Engineer: The target is a PH domain-containing protein from Rhodobacterales: MTWDGKKIVGLRDQTVGENAALYEFLLLPEEQVVREFKSVRDCLICTDRRVISIDVQGLRGKKKEFVSIAYASVTAFSVETAGTFDLDSELKIWLSGMGLVQFEFLKGADVMPLISLLSKATIGAK

The starting nanobody, numbered sequentially like the target, is: QVQLVESGGGLVQAGDSLRLSCAASGRTYAIQYMAWFRQAPGKEREFVAAIQRFDGTTYYADSVRGRFTISKDNAKNTVNLRMNSLKSEDTAIYYCAASNGTNYNRVREEDFYKYWGQGTQVTVSS

Co-folded model of the target and the binder:
Amino acid sequence: MTWDGKKIVGLRDQTVGENAALYEFLLLPEEQVVREFKSVRDCLICTDRRVISIDVQGLRGKKKEFVSIAYASVTAFSVETAGTFDLDSELKIWLSGMGLVQFEFLKGADVMPLISLLSKATIGAK
Amino acid sequence: QVQLVESGGGLVQAGDSLRLSCAASGRTYAIQYMAWFRQAPGKEREFVAAIQRFDGTTYYADSVRGRFTISKDNAKNTVNLRMNSLKSEDTAIYYCAASNGTNYNRVREEDFYKYWGQGTQVTVSS
């Protein structure tokens, strides 16, 4: 499966650092983790600079794919709610050169910090 | 693991100002909140102030509102407490604390904070 059209589902809030063993080595000096989400086999790390998607593959989870999505590479995004005032449903991100990526969050997940980071990046805020 | 080191305590006269600093080291990328607590002799440790590391939202105990200012310097992984118009009842050991939790409703609670410094003594003489 290509990365274009990939959909990651079942994301739930985690205490930041809960899955640090999966991503700590990828972080730049002074990079700050803002939110951490986890599904059965996927981990989504929102930092102050990018989103890191970790896809654990293969039998017993021995194969992992790490994808770094810079906020600066996002050309558009959309958020669809589950019909409540919460913003905890589906996030679509269009990426220059990679196409569409989708993330579905379980109800109650706090995605507002990620939306704020995406908003700033897509309007060119510095 | 996160290590916190306070500095800036000392002996001052009532009405004076004092600035405390707390330097964080270790896995600082996961810290969401930094706070100051204090403990006077014979009393329980009480909340003084907190700051959200990402968006800068501040929280104060009623007893210090308007006199104390909490601030952050994320590039140096520090938090500061500027204490103006000091009173004898401000005499205490001041502790820096840090939390990876995201629940803002718990920022005044002692057990919300996972990491603690050794404390710095502030003595206000009349």
């Amino acid at each position: 499966m290509t990365w274009d059209g990939k959909k990651i589902v079942g994301l739930r809030d985690q205490t930041v650092g809960e899955n640090a063993a999966l991503y700590e080595f990828l972080l730049l000096p002074e990079e700050q983790v803002v939110r951490e989400f986890k599904s059965v086999r996927d981990c989504l790390i929102c930092t102050d600079r990018r989103v890191i998607s970790i896809d654990v593959q293969g039998l017993r989870g021995k194969k992992k794919e790490f994808v770094s999505i810079a906020y600066a590479s996002v050309t558009a995004f959309s958020v669809e709610t589950a019909g409540t005032f919460d913003l905890d449903s589906e996030l679509k991100i269009w990426l220059s050169g990679m196409g569409l990526v989708q993330f579905e969050f379980l109800k109650g997940a706090d995605v507002m910090p990620l939306i704020s980071l995406l908003s700033k990046a897509t309007i060119g805020a510095k | 693991q996160v290590q916190l080191v306070e500095s800036g305590g000392g002996l001052v006269q009532a009405g004076d100002s004092l600035r405390l600093s707390c330097a964080a080291s270790g896995r600082t990328y996961a810290i969401q909140y930094m706070a100051w607590f204090r403990q006077a002799p014979g009393k329980e440790r009480e909340f003084v102030a907190a700051i959200q590391r990402f968006d800068g939202t501040t929280y104060y105990a009623d007893s210090v509102r308007g006199r104390f200012t909490i601030s952050k310097d994320n590039a140096k992984n520090t938090v500061n407490l500027r204490m103006n118009s000091l009173k004898s009842e401000d005499t205490a050991i001041y502790y820096c604390a840090a939390s990876n939790g995201t629940n803002y409703n718990r920022v005044r609670e002692e057990d919300f904070y996972k990491y603690w410094g050794q404390g710095t003594q502030v003595t206000v003489s009349s």

Analyst: Every structure and binding outcome discussed here is a computational prediction, not a measurement.

Engineer: The first variant is Y29K+N100F. In the binder's CDR1, Tyr29 lies against target Tyr23, Glu24, Leu27 and Val33, hydrogen-bonding to Glu24 and, backbone to backbone, to Val33. CDR3's Asn100 grazes target Thr15 and Val16.

Analyst: Predicted affinity decreases sharply, and no reliable binding mode emerges. Lysine may replace the ring's broad contact poorly, though the bulky phenylalanine could also be responsible.

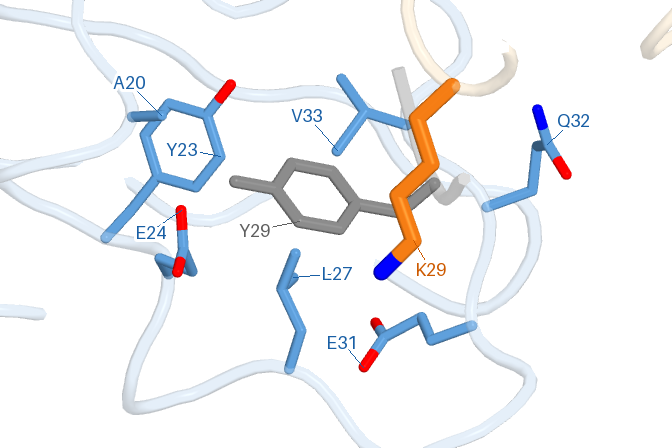
Y29K near target Tyr23, Glu24 and Leu27, with the old side chain gray, the new one orange and target residues blue. Here and below, any dashes link polar atoms that lie close in one sampled model; the description keeps to bonds found in a majority of the models.

Engineer: What about Y29Q+A30V? The binder's Ala30 rests against target Val16.

Analyst: It comes out ahead in the prediction and becomes the current lead. Gln29 keeps Leu27 and the Val33 backbone pairing, and trades the Glu24 bond for hydrogen bonds to the backbone of target Leu28 and Glu31. Val30 covers target Val16 and Gly17, while binder Arg27 gains target Ala20. An amide suits exposed loop backbone and valine adds nonpolar surface, so either mutation may help.

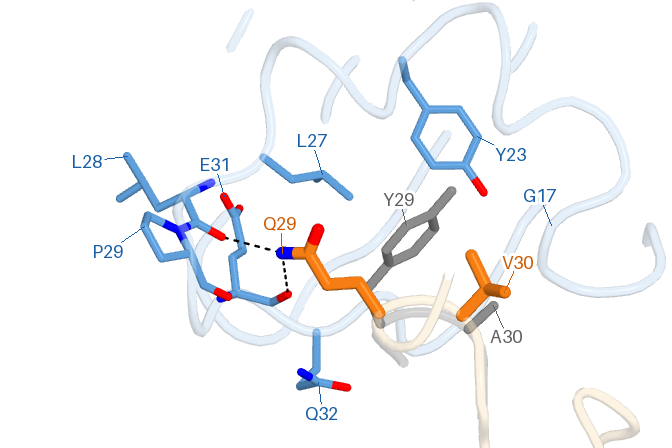
Y29Q+A30V with target Gly17, Leu27, Leu28 and Glu31.

Engineer: Next is Q29N+V30Y+Q32R. Besides those two positions, it changes the binder's Gln32, which touches target Val16 and hydrogen-bonds to the Val33 backbone.

Analyst: This is predicted to diminish binding greatly, leaving the pose uncertain. Asparagine may fall short of the loop, tyrosine may crowd it, or arginine may fit the backbone bond badly.

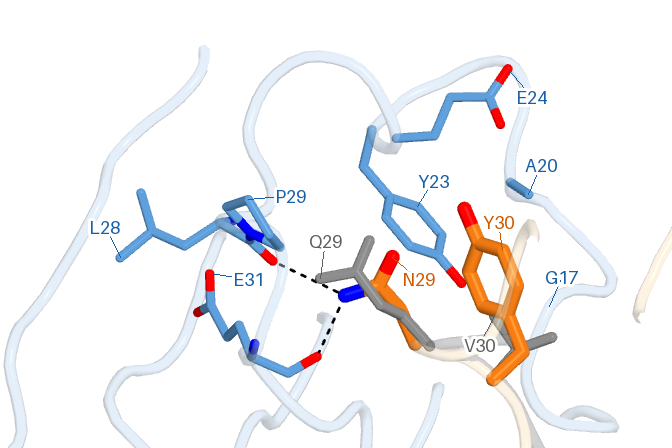
Q29N+V30Y with target Gly17, Tyr23, Leu28 and Glu31.

Engineer: And R27K+I31Y+F54I? Binder Arg27 contacts target Ala20 and forms a salt bridge with Glu24, Ile31 brushes target Gln32, and CDR2's Phe54 sits against target Val34.

Analyst: It falls behind the current lead in the prediction. Lys27 keeps the salt bridge but loses Ala20, Tyr31 stays marginal, and Ile54 meets target Gln32 and Val34. Binder Gln32 gains a bond to the Val34 backbone but leaves Val16, and binder Arg53 loses its bond to target Gln32. The losses seem to outweigh the gains.

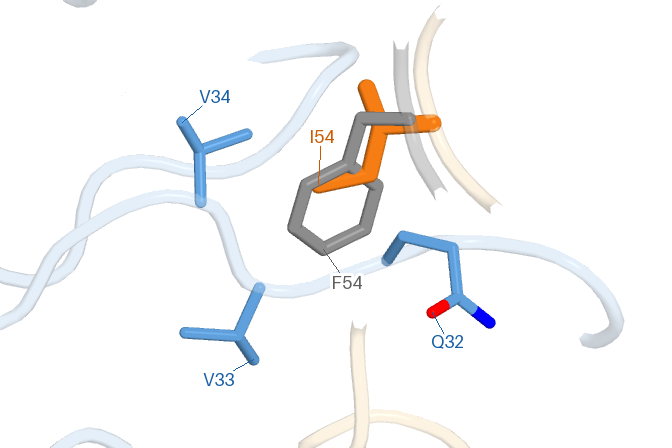
F54I beside target Gln32, Val33 and Val34.

Engineer: How does Q29R+T102I fare? Binder Gln29 bonds to the target's loop backbone, and CDR3's Thr102 leans on target Arg35.

Analyst: Predicted affinity drops steeply, with no dependable pose. Despite nearby target glutamates, arginine may be too long to reproduce glutamine's bonds. Isoleucine also removes a hydroxyl beside a charged residue.

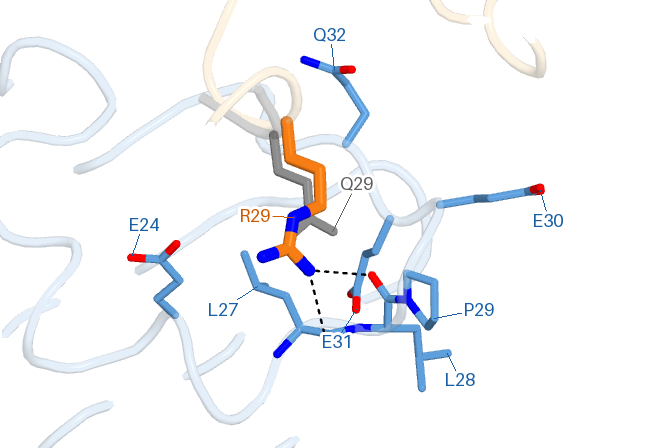
Q29R near target Glu24, Leu28, Glu30 and Glu31.

Engineer: Take Q29E+F54L, altering the binder's bonds to target Leu28 and Glu31 and its ring against Val34.

Analyst: It comes out far behind in the prediction and lacks a convincing placement. Glutamate has glutamine's shape, but cannot donate those hydrogen bonds and brings negative charge to an acidic loop. Leucine may also cover less surface.

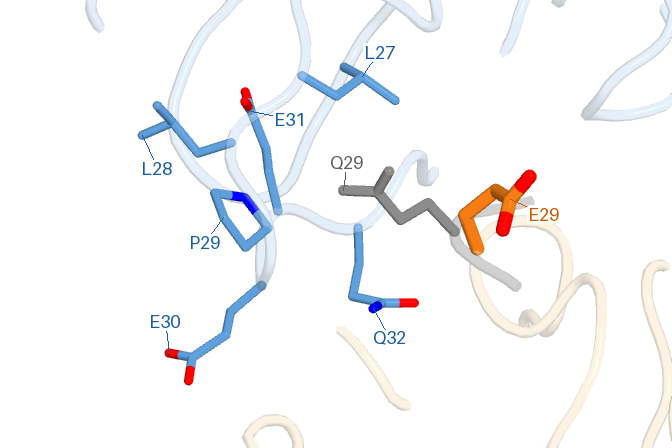
Q29E with target Leu28, Glu30 and Glu31.

Engineer: Q29Y+I31S+T102E restores the binder's tyrosine in place of the loop-bonding glutamine, shrinks Ile31 near target Gln32, and replaces Thr102 beside target Arg35.

Analyst: Predicted binding is greatly diminished. The pose is unresolved, so nothing supports a salt bridge to Arg35. Tyrosine was accommodated at the start, so it may conflict with Val30, or the other mutations may be responsible.

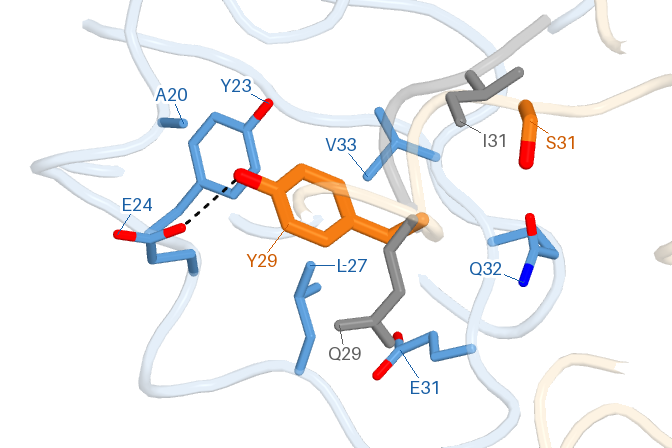
Q29Y+I31S with target Tyr23, Glu24, Leu27 and Gln32.

Engineer: In CDR2, what does Q52E+R53L+D55P do? Binder Arg53 hydrogen-bonds to target Gln32, while Gln52 and Asp55 have no lasting contact.

Analyst: It is predicted to boost binding, and all three mutations enter the current lead. Leu53 only skims target Gln32, and Glu52 and Pro55 make no persistent contact. However, binder Phe54 now reaches target Asp48 and Leu117 as well as Val34, and the backbones of binder residues 29 and 31 bond to target Gln32. Proline may steady CDR2, though its contribution isn't isolated.

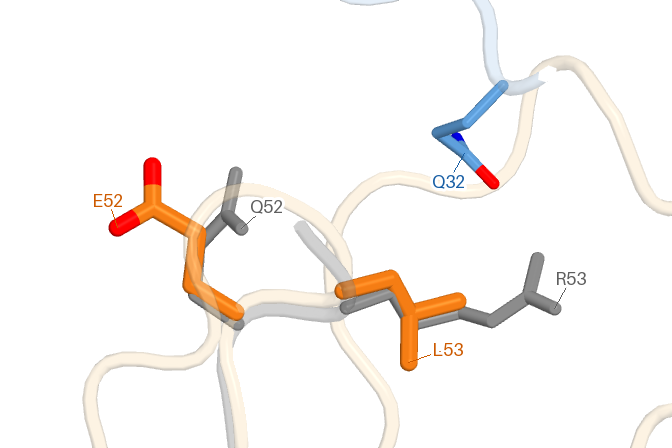
R53L and Q52E with target Gln32.

Engineer: Consider Q29L+Q32N+T102I. Both binder glutamines hydrogen-bond to target backbone, and Thr102 contacts target Arg35.

Analyst: Predicted affinity decreases heavily, and the binder finds no clear seat. Leucine's side chain cannot hydrogen-bond, and the shorter asparagine may miss target Val33. Isoleucine's share is unknown.

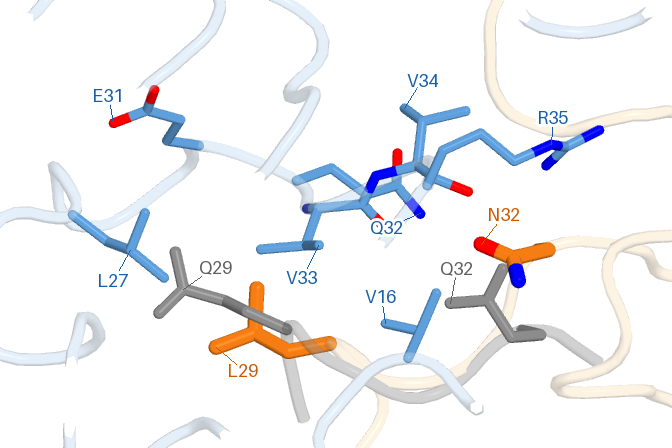
Q29L+Q32N with target Val16, Leu27, Glu31 and Val33.

Engineer: Q29E+F54R replaces the binder's amide at the target loop and its ring against Val34, Asp48 and Leu117.

Analyst: The prediction puts it far behind, without a trustworthy pose. Arginine could in principle pair with Asp48, but its other neighbors would be hydrophobic. Glutamate again risks repulsion from the acidic loop.

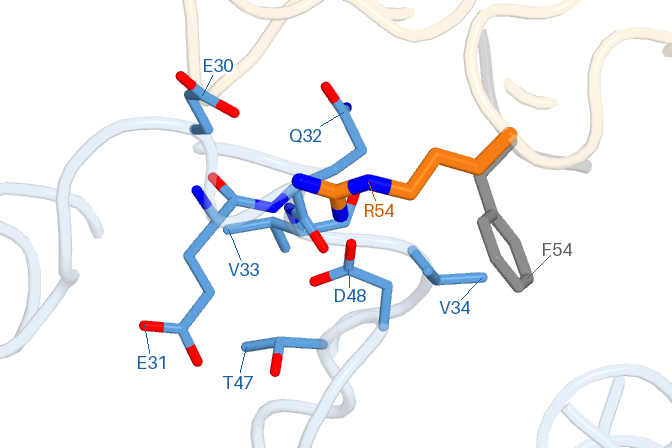
F54R overlaid on the earlier design's pose, with target Glu31, Val34 and Asp48.

Engineer: What of I31Y+Q32L+L53G? The backbone of binder Ile31 bonds to target Gln32, which Leu53 brushes, and binder Gln32 engages target Val16 and Val33.

Analyst: A large decrease in affinity is predicted, with no settled binding mode. Leucine gives up the side-chain bond to Val33, and glycine may loosen CDR2. Tyr31 appeared earlier in a variant that kept its pose, so it seems a less likely sole cause.

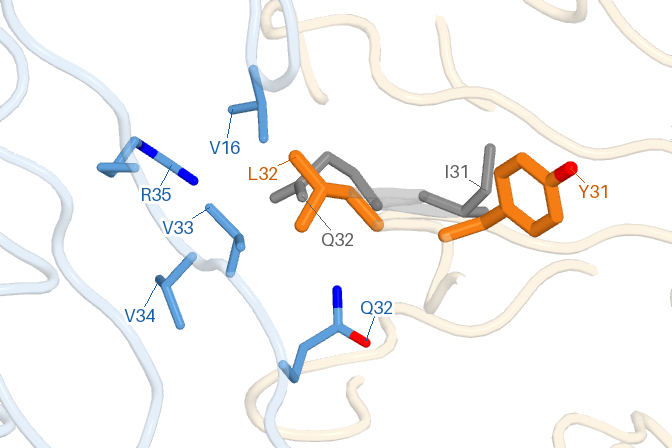
Q32L+I31Y overlaid on the earlier design's pose, with target Val16, Gln32 and Val33.

Engineer: N100G+T102V changes only CDR3. Binder Asn100 now hydrogen-bonds to the backbone of target Val16, and Thr102 adjoins Arg35.

Analyst: It is predicted to diminish binding severely, and the placement becomes unreliable. Glycine removes the amide and adds flexibility, while valine keeps threonine's shape without its hydroxyl. Either polar group could matter.

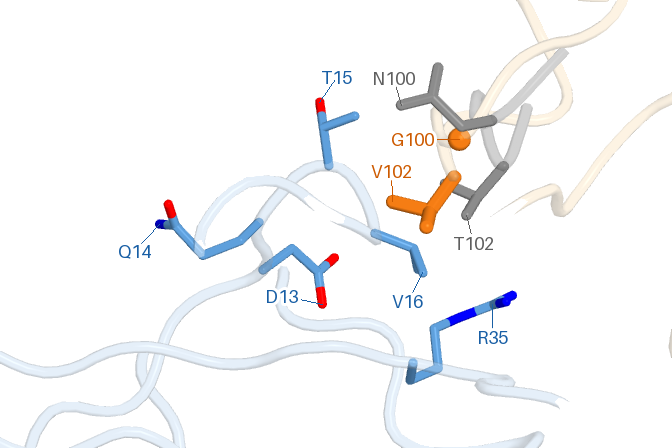
T102V+N100G with target Thr15, Val16 and Arg35.

Engineer: And Q29Y+G56E? Binder Gln29 bonds to target Leu28 and Glu31, whereas CDR2's Gly56 has no regular partner.

Analyst: This lands far behind in the prediction, its pose undetermined. Tyrosine gives up the amide's bonds, and glutamate might strain a turn that needs glycine.

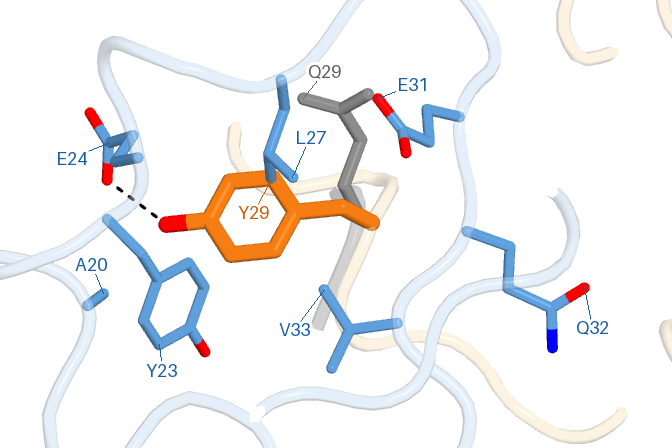
Q29Y with target Tyr23, Glu24, Leu27 and Glu31.

Engineer: L53M+F54L+T102I alters the binder's light touch on target Gln32, its cover over Val34, Asp48 and Leu117, and its contact with Arg35.

Analyst: Predicted affinity falls sharply, and no credible pose remains. With CDR1 unchanged, this suggests the flanking contacts matter too, perhaps the ring's breadth or threonine's polarity.

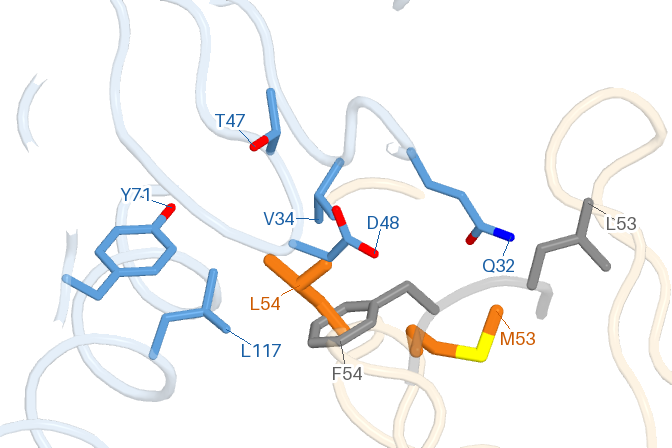
F54L+L53M with target Gln32, Val34, Asp48 and Leu117.

Engineer: What happens with T28S+Q32F? Binder Thr28 grazes target Gln32, and the binder's own Gln32 meets target Val16 and bonds to Val33.

Analyst: It trails far behind in the prediction, with no well-defined complex. Serine is a mild change at a marginal contact, so suspicion falls on phenylalanine, which is bulkier than glutamine and cannot make its bond.

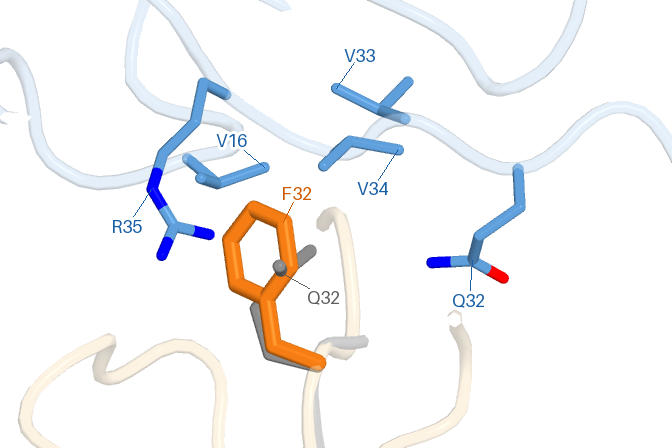
Q32F overlaid on the earlier design's pose, with target Val16, Val33 and Arg35.

Engineer: Now V30I+F54N+T102L. Binder Val30 nestles against target Val16, Gly17 and Val33, Phe54 against Val34, Asp48 and Leu117, and Thr102 against Arg35.

Analyst: Binding is predicted to diminish markedly, and the orientation is uncertain. Small, polar asparagine is probably a poor cover for Val34 and Leu117, though the two larger aliphatic residues may contribute.

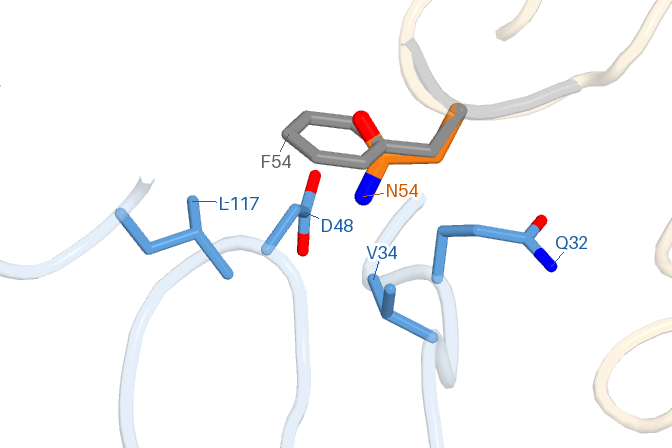
F54N overlaid on the earlier design's pose, with target Val34, Asp48 and Leu117.

Engineer: How about I31T+E109D? Binder Ile31 bonds to target Gln32 through its backbone, and CDR3's Glu109 makes no sustained contact.

Analyst: Predicted affinity increases, and this becomes the current lead. Thr31 keeps the backbone bond, Asp109 stays out of contact, and binder Val30 now also touches target Tyr23. The mutated residues' own contacts don't explain the gain.

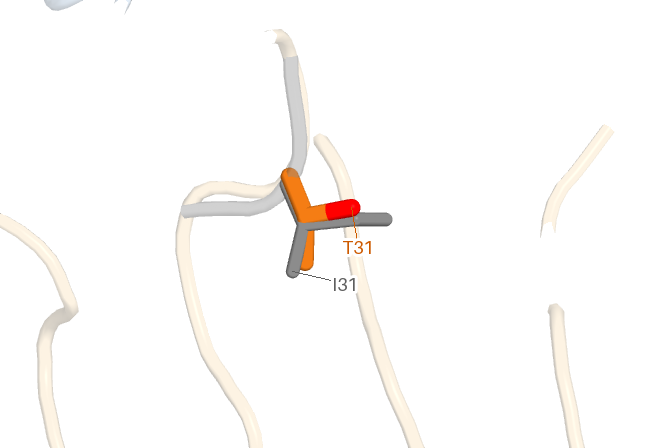
I31T, with no target residue near enough to be drawn.

Engineer: Then there is V30I+L53F+F54L. Binder Val30 touches target Val16, Gly17, Tyr23 and Val33, Leu53 skims Gln32, and Phe54 spans Val34, Asp48 and Leu117.

Analyst: It comes out far behind in the prediction, although it retains a pose. Ile30 loses Tyr23 and Leu54 keeps only Asp48. Phe53 settles against target Gln32, and binder Gln29 adds a bond to the backbone of target Pro29. Those gains apparently cannot offset the lost hydrophobic contacts.

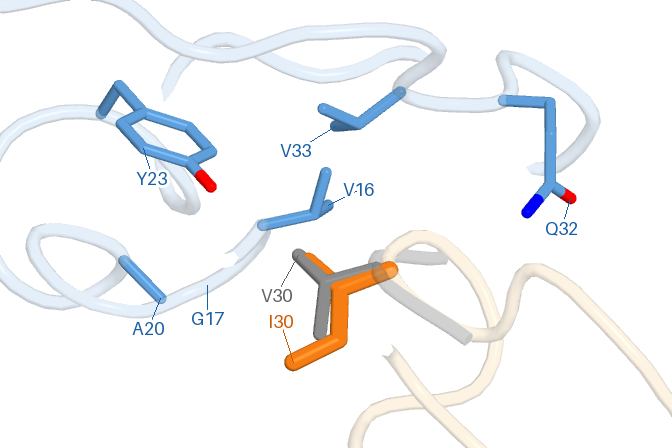
V30I with target Val16, Gly17, Tyr23 and Val33.

Engineer: Which design is best overall?

Analyst: The one carrying Y29Q+A30V+I31T+Q52E+R53L+D55P+E109D. It comes out far ahead of the start in the prediction, with moderate confidence in its interface.

Its sequence is: QVQLVESGGGLVQAGDSLRLSCAASGRTQVTQYMAWFRQAPGKEREFVAAIELFPGTTYYADSVRGRFTISKDNAKNTVNLRMNSLKSEDTAIYYCAASNGTNYNRVRDEDFYKYWGQGTQVTVSS

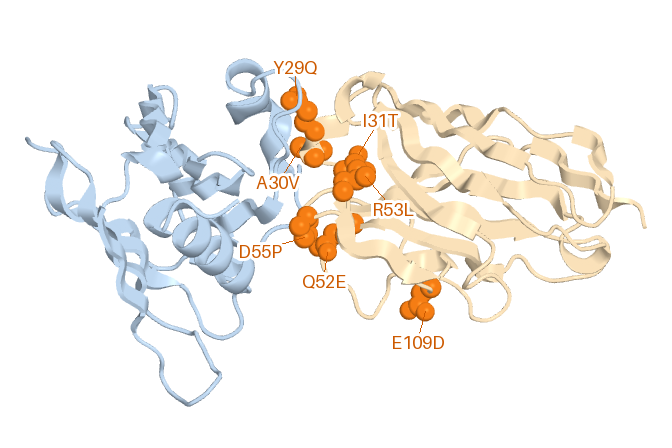
The final complex, with the target pale blue, the binder pale orange and side chains differing from the start as orange spheres.

Engineer: What does this target want from a binder?

Analyst: The predictions favor a CDR1 that hydrogen-bonds to exposed target backbone. Binder Gln29 reaches Leu28 and Glu31 with its amide and pairs with Val33 through its main chain, while binder Gln32 also bonds to Val33. Between them, compact Val30 fits against target Val16, Gly17, Tyr23 and Val33, and Thr31's backbone meets target Gln32. Binder Arg27 supplies a positive charge for target Glu24.

On the flanks, they favor aromatic Phe54 over target Val34 and Leu117, and small polar CDR3 residues, Asn100 by target Val16 and Thr102 by Arg35. Binder Arg53's hydrogen bond appears dispensable.

They disfavor charged, shorter or hydrophobic replacements for either glutamine, more bulk at position 30, losing the ring at 54, and replacing Thr102. Because every variant combines mutations, these preferences are inferences from recurring patterns.